A histidine on a surface helix stood out at the binding site of this target, a protein-tyrosine-phosphatase from a Flavobacteriaceae bacterium. Lysines and hydrophobic residues followed it along the helix, and a polar loop lay beyond. The binder was a nanobody. All structures and changes in binding were computed predictions, with nothing measured at the bench.

Target sequence: MRNRILIVCLGNICRSPLAQGIFESYVTEKDILIDSAATSNYHQNASPDHRSIKVGLKHNIDITSQRSRQIKASDFYDFNEIYAVDQSVFETLLKLAPKKEFKHKVKMIDNRDVHDPYYGNEDDFEAVFQHLDSCIQKLIS

Starting nanobody: EVQLVESGGGLVQAGESLRLSCAASGSIGIIEVMGWYRQPPGKQREGVAAILENGDEAYAESVKGRFAISKANAKNTVYLQMNSLRPEDTAVYYCKVIEDAVEYWGQGTQVTVSS

The two are predicted to dock like this:
């Protein structure tokens, strides 16, 4: 029940699956639940973007078993912390929160946006990986 | 339920090659990912290579350029060609298959590389 963390991006195929995998690699306790979700319905029950899988494996992070999903109202009840990868996702989550008191759960994962690499190349995915790894290390310290 | 049988491990000298194979049986769905992982002595299991449904290949940085993954779709079999082997490649190598988001693991095959 404690330490239930949700990481949210637009599609749940590029950024938040990597963030989930990175988070899970740093936490080994059974009581910590890390999950990820999308604000959009663009990708339902989809595997992560193959480019995210590739950059993950390069860094010993295995995300291949993850499947995309849209955030649900129940997530605001079930998770203690909900991290947005960028400002647009953050604002959307605040609108989706079913009650005012859940808005305090919604946080930015970093001071600056994690770039959406969807239309990018391998260098964009490496940069996203490095950014997520850096900010997640700060969160767990 | 998918069952995995690895073969091809053994003892070799540094610089030599080995080819691992892994046959998946009992599959009734779509295999989305096939891959290889290894556990070096006294260390945690780590990813080595994966091949995706569309044929895209992914490699750990430590093996890129030396190892090649491939698959035979008609046989549900994945191969790992390991060239220019180094003592640090010594590990138990495990096959992994993802079918409908479920992980299946083989029992492992030992690869030992002597200097």
């Amino acid at each position: 029940m404690r330490n239930r963390i949700l990481i949210v991006c637009l599609g749940n195929i590029c950024r938040s699956p990597l963030a989930q995998g990175i988070f899970e690699s740093y936490v080994t306790e059974k009581d910590i639940l890390i999950d990820s979700a999308a604000t959009s319905n663009y990708h339902q029950n989809a595997s992560p973007d193959h480019r995210s899988i590739k950059v993950g494996l390069k860094h010993n992070i295995d995300i291949t078993s993850q499947r995309s999903r849209q955030i649900k109202a129940s997530d605001f009840y079930d998770f203690n912390e909900i991290y947005a990868v960028d400002q647009s996702v953050f604002e959307t989550l605040l609108k989706l929160a079913p009650k005012k008191e859940f808005k305090h759960k919604v946080k930015m994962i970093d001071n600056r946006d994690v770039h959406d690499p969807y239309y990018g190349n391998e260098d964009d995915f490496e940069a996203v990986f490095q950014h997520l790894d850096s900010c997640i290390q700060k969160l767990i310290s | 339920e998918v069952q995995l049988v690895e073969s091809g491990g053994g003892l070799v000298q540094a610089g030599e090659s080995l080819r691992l194979s892994c046959a998946a049986s009992g599959s009734i769905g779509i295999i989305e990912v096939m891959g290889w992982y290894r556990q070096p002595p006294g260390k945690q299991r780590e990813g080595v290579a994966a091949i995706l449904e569309n044929g895209d290949e992914a490699y750990a940085e430590s093996v890129k350029g030396r190892f090649a993954i491939s698959k035979a779709n008609a046989k549900n079999t994945v191969y790992l060609q390991m060239n220019s082997l180094r003592p640090e490649d010594t590990a138990v190598y495990y096959c992994k298959v993802i079918e409908d988001a479920v992980e299946y693991w083989g029992q492992g095959t030992q690869v030992t590389v002597s200097s």

Residues were numbered sequentially along each chain, without an antibody scheme. The binder's CDR2 covered the helix: N54 hydrogen-bonded to target H50, L52 rested against target H50 and I53, and A58 lay on target K54 and L57. At the loop, binder K96 formed a salt bridge with target D62, as did binder E32 with target R67. Each trial placed mutations in the incumbent, the best nanobody so far.

Trial 1 combined E32L, N54L and I98Y, and predicted affinity was lower. No reliable pose emerged. Leucine could preserve neither the salt bridge from CDR1 to target R67 nor the hydrogen bond to target H50, although the loss could not be assigned to any single mutation.

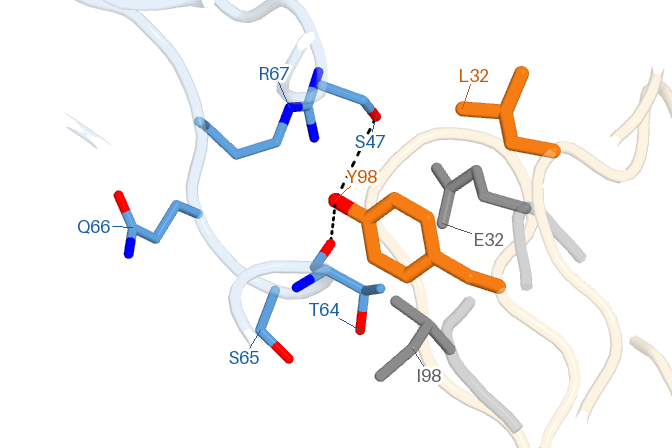
Binder mutations I98Y and E32L near target T64, S65 and R67, with old side chains gray, new ones orange and target residues blue. Here and below, any dashes link polar atoms that lie close in one sampled model; the discussion ignores those that don't recur across predictions.

In trial 2, L52Y, Y59T and A101F underperformed in silico. Aromatic rings replaced the leucine against target H50 and I53 and the CDR3 alanine against target R67, while binder Y59 had only grazed the helix. Crowding was plausible, but the variant's placement was too uncertain to show it.

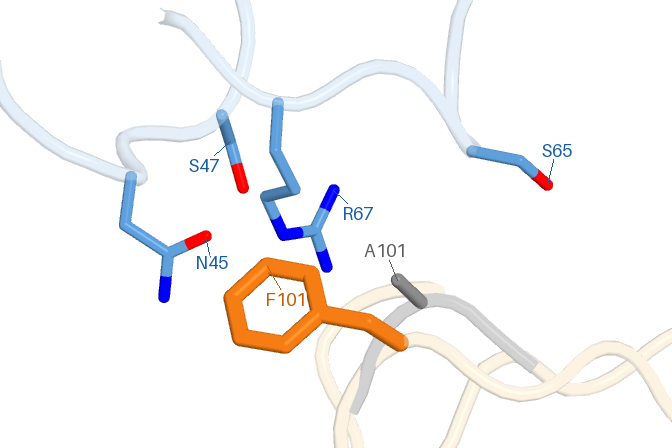
A101F overlaid on the incumbent's pose, near target N45, S65 and R67.

Trial 3 tested N54L alone, and predicted affinity was about the same. The hydrogen bond and packing with target H50 gave way to a glancing contact, while binder I98 settled against target T64. The bond therefore seemed dispensable in this setting, but the mutation was not kept.

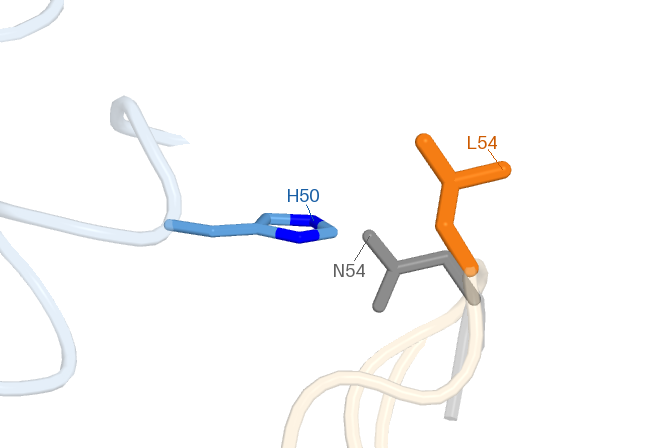
N54L beside target H50.

The trial 4 pair, A58W and A101W, was expected to hurt. Both alanines had lain directly on the target, one on K54 and L57 and the other on R67. Tryptophan may have been too large for either space, though no dependable complex was available to check.

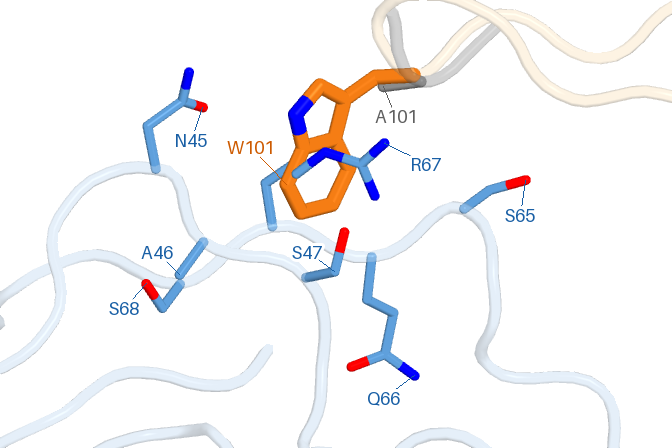
A101W superimposed on the incumbent's pose, near target N45, Q66 and R67.

With L52H and Y59L, trial 5 was predicted to bind worse, and its position on the target was unresolved. A polar imidazole may have suited target H50 and I53 less well than leucine had, but the other CDR2 mutation could also have contributed.

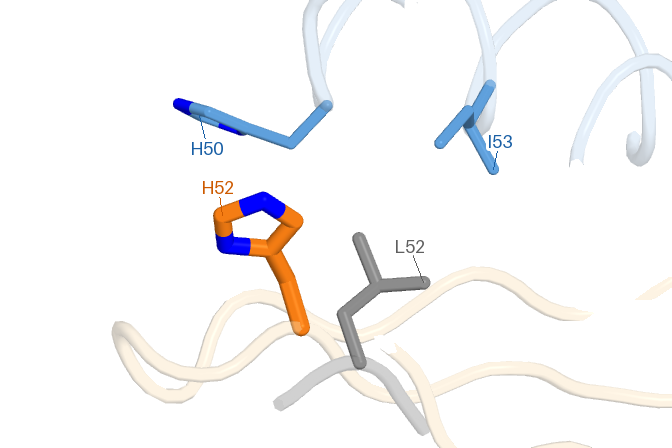
L52H beside target H50 and I53.

Trial 6 introduced N54Q, E57D and I98V, which performed about level with the incumbent in silico and were set aside. Glutamine retained an amide and the hydrogen bond to target H50. Aspartate still only brushed target K54, and valine stayed in light contact with target T64, S65 and R67.

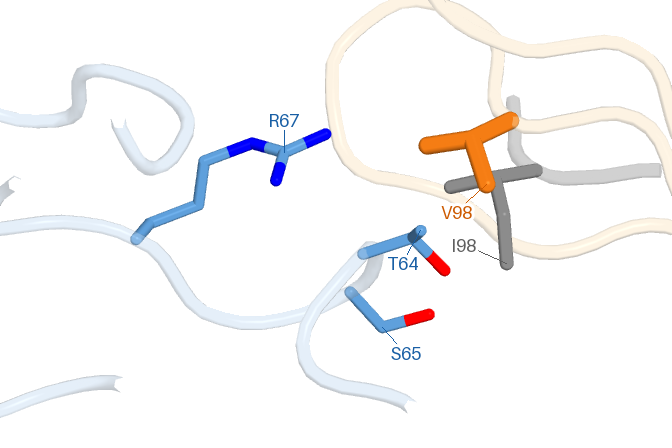
I98V near target T64, S65 and R67.

Predicted affinity was lower for L52I, D100Y and E103Q in trial 7, which gave no trustworthy pose. Binder D100 had lacked a steady partner, and E103 had hydrogen-bonded to target S65 near the like charge of target D62. Any benefit from removing that repulsion was apparently outweighed, perhaps by altered packing at binder position 52.

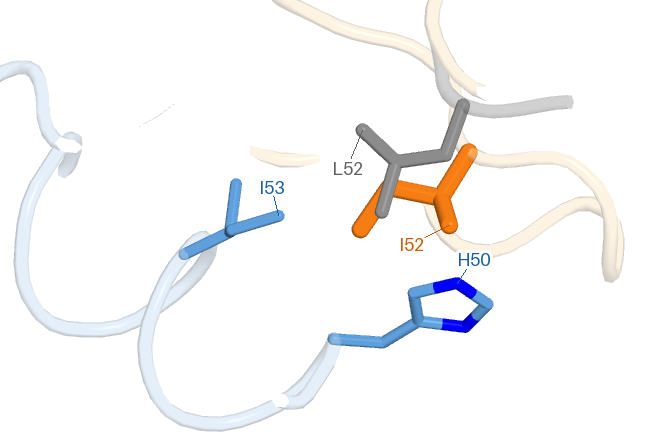
L52I beside target H50 and I53.

Trial 8, carrying V33T, E57Y and K96V, underperformed in silico and could not be placed reliably. Binder V33 had packed against target T64, and E57 was peripheral. The likeliest cost lay in CDR3, where valine could not reproduce the lysine's salt bridge to target D62 or its hydrogen bond to target T64.

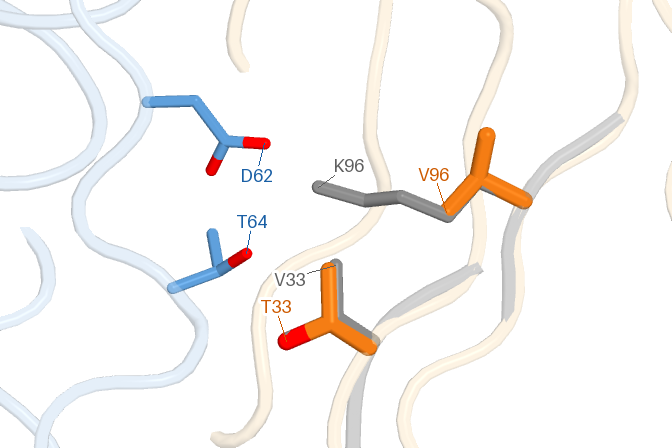
K96V and V33T laid over the incumbent's pose, with target D62 and T64.

D56N, Y59R and A101L were together expected to hurt in trial 9. The first two altered marginal contacts and made CDR2 more positive near target K54 and K58, while leucine added bulk at target R67. Without a credible pose, repulsion and crowding remained conjectures.

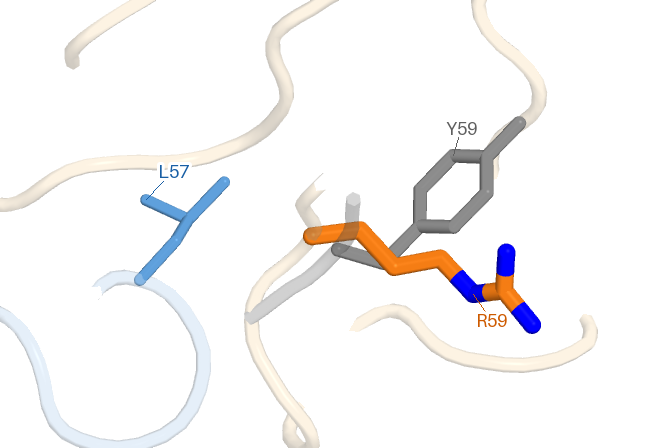
Y59R overlaid on the incumbent's pose, beside target L57.

Trial 10 made only I98A and was predicted to bind worse, with no well-defined complex. The CDR3 isoleucine had merely skimmed target T64, S65 and R67, so its contacts hardly explained the loss. Since valine had been tolerated, some branched bulk may have been needed to support the binder's loop.

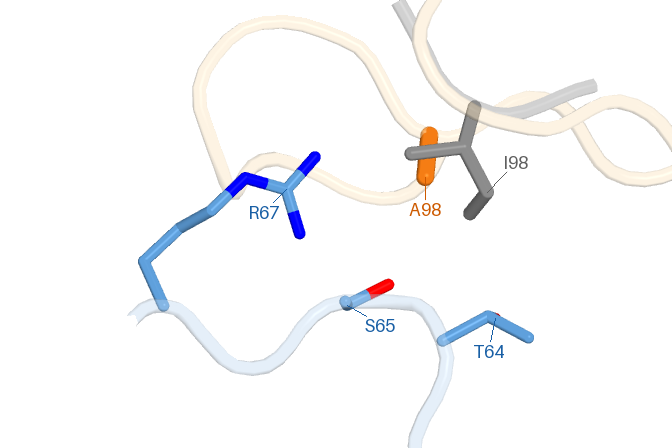
I98A near target T64, S65 and R67.

Trial 11 made only Y59I, and predicted affinity was far higher, so this variant became the incumbent. Isoleucine, like tyrosine, scarcely reached target L57 and K58. The gains lay in the binder's framework, where E46 packed against target N60 and the G47 backbone hydrogen-bonded to it. Binder Y37 lost its hydrogen bond to target D62, and A101 its packing on target R67. The mutation probably let the nanobody seat differently. Threonine, leucine and arginine had been tried here only alongside other mutations, so whether isoleucine was uniquely suitable remained open.

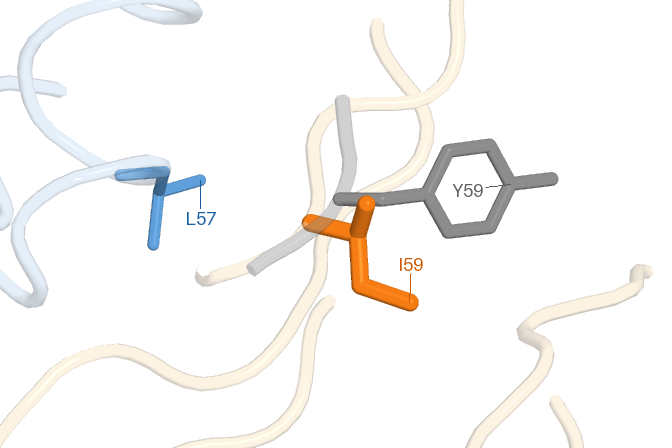
Y59I beside target L57.

In trial 12, A50V, I98L and E103Y underperformed heavily in silico, leaving no convincing pose. In the incumbent, binder I98 now packed against target T64 and S65, E103 hydrogen-bonded to target S65, and A50 grazed target L57. Reshaping both CDR3 side chains may have spoiled the fit to the polar loop.

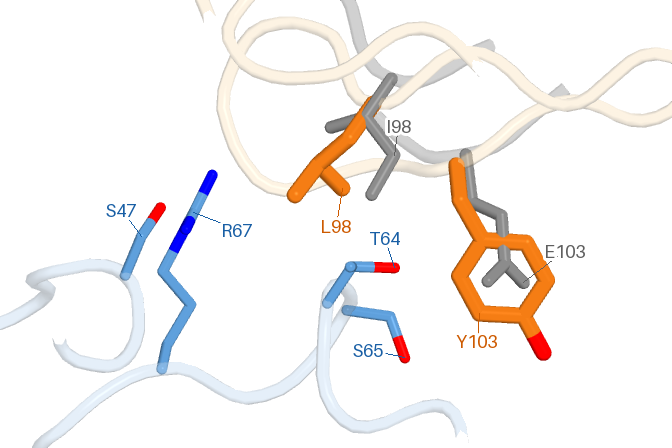
E103Y and I98L near target T64, S65 and R67.

Trial 13 paired L52S with I98Y and was predicted to bind far worse. The new contacts could not be established. Serine offered little surface to cover target H50 and I53, and tyrosine may have been too bulky at target T64 and S65; either could have accounted for the result.

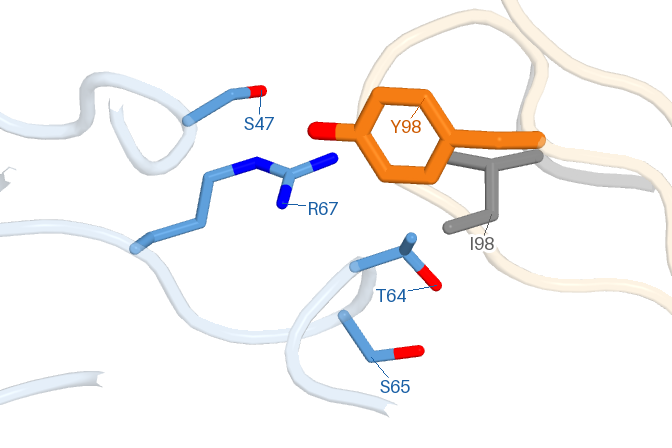
I98Y superimposed on the incumbent's pose, near target T64, S65 and R67.

E53D alone, in trial 14, left predicted affinity essentially unchanged. The shorter CDR2 acid turned a faint contact with target H50 into a hydrogen bond, but that was not enough to displace the incumbent.

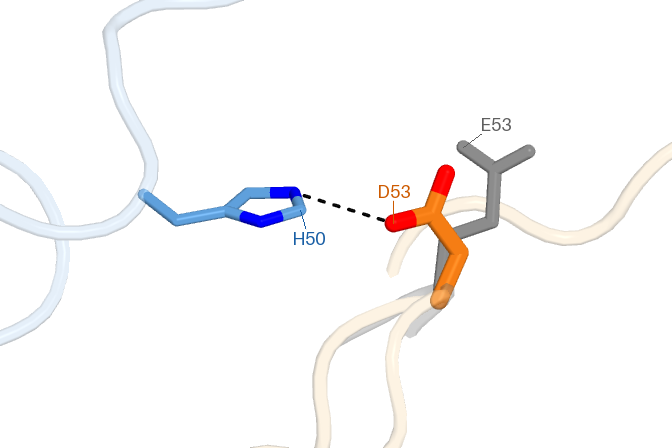
E53D beside target H50.

Trial 15 combined E53D, D56E and A101M and outperformed the incumbent in silico, so all three were carried forward. Binder D53 again hydrogen-bonded to target H50. E56, a methylene longer than the aspartate it replaced, turned a marginal contact with target K54 into a salt bridge. M101 lightly touched target N45 and R67, and binder Q44 gained a hydrogen bond to the backbone of target V27. Because E53D alone had been neutral, the salt bridge was a plausible source of the gain, though it was never isolated.

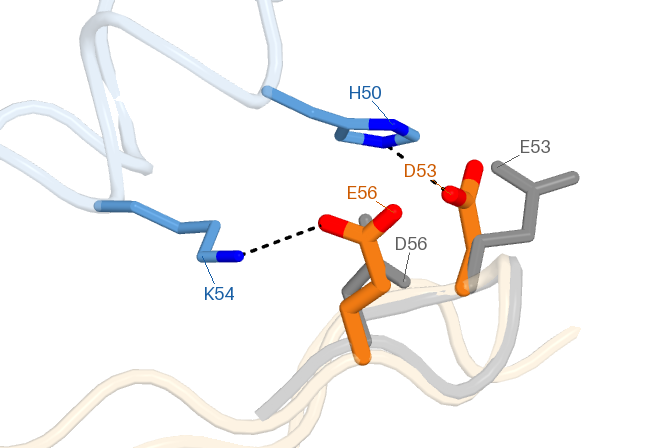
D56E and E53D with target H50 and K54.

V33T and E103D were expected to help in trial 16, and both entered the incumbent. Threonine packed against target T64 as the similarly shaped valine had, and aspartate kept the hydrogen bond to target S65. These unchanged contacts did not explain the improvement.

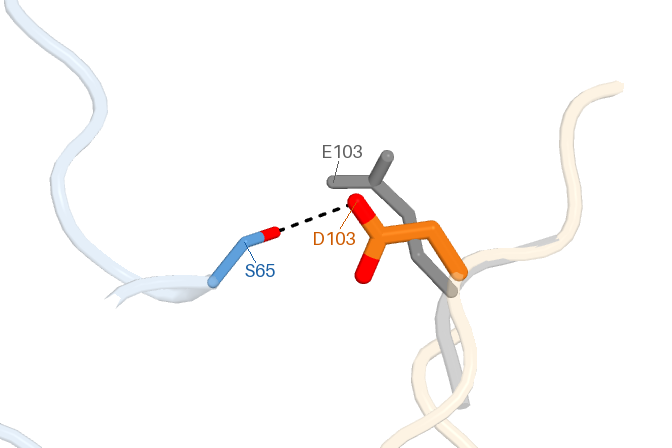
E103D beside target S65.

Trial 17 introduced E32N, T33S and D53L; predicted affinity was lower, and the incumbent stood. Asparagine lost the salt bridge to target R67, serine barely reached target T64, and leucine found no steady partner. Binder N54 also disengaged from target H50. A new hydrogen bond from binder E56 to that histidine, and packing of M101 on target R67, apparently did not compensate.

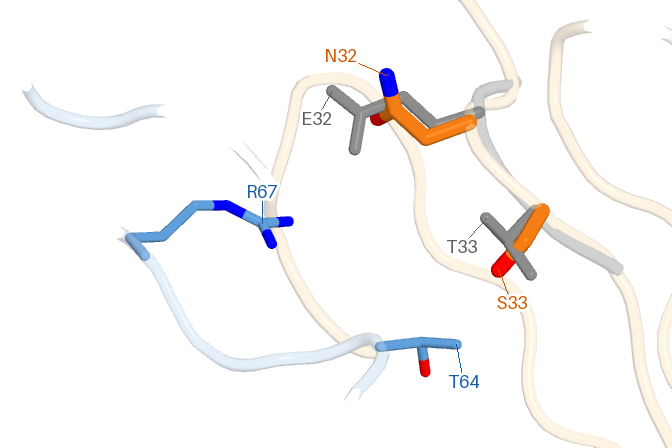
T33S and E32N with target T64 and R67.

The best design was that of trial 16, carrying V33T, E53D, D56E, Y59I, A101M and E103D. It was predicted to bind far better than the starting nanobody, with a confidently modelled interface.

Final nanobody: EVQLVESGGGLVQAGESLRLSCAASGSIGIIETMGWYRQPPGKQREGVAAILDNGEEAIAESVKGRFAISKANAKNTVYLQMNSLRPEDTAVYYCKVIEDMVDYWGQGTQVTVSS

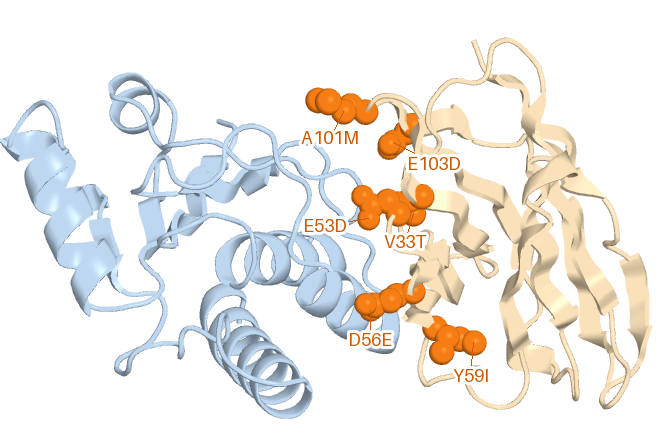
The final complex, with the target pale blue, the binder pale orange and side chains that differ from the start as orange spheres.

Along the target helix, the predictions favored a binder with compact hydrophobic residues bordered by polar ones: L52 on target H50 and I53, A58 on target K54 and L57, D53 and N54 hydrogen-bonding to target H50, and E56 reaching target K54. Gaining or losing an individual bond to the histidine mattered little. The clearest single gain came from isoleucine at binder position 59, which was accompanied by framework contacts to target N60.

At the polar loop, the predictions favored complementary charges, with binder E32 facing target R67 and K96 facing target D62. They also favored the beta-branched T33 and I98 against target T64, D103 bonded to target S65, and a flexible M101 beside target N45. They argued directly against trimming binder I98 to alanine. Less certainly, because those mutations came in groups, they argued against replacing binder L52, removing the charge of E32 or K96, or placing aromatic rings at binder positions 58, 98, 101 and 103.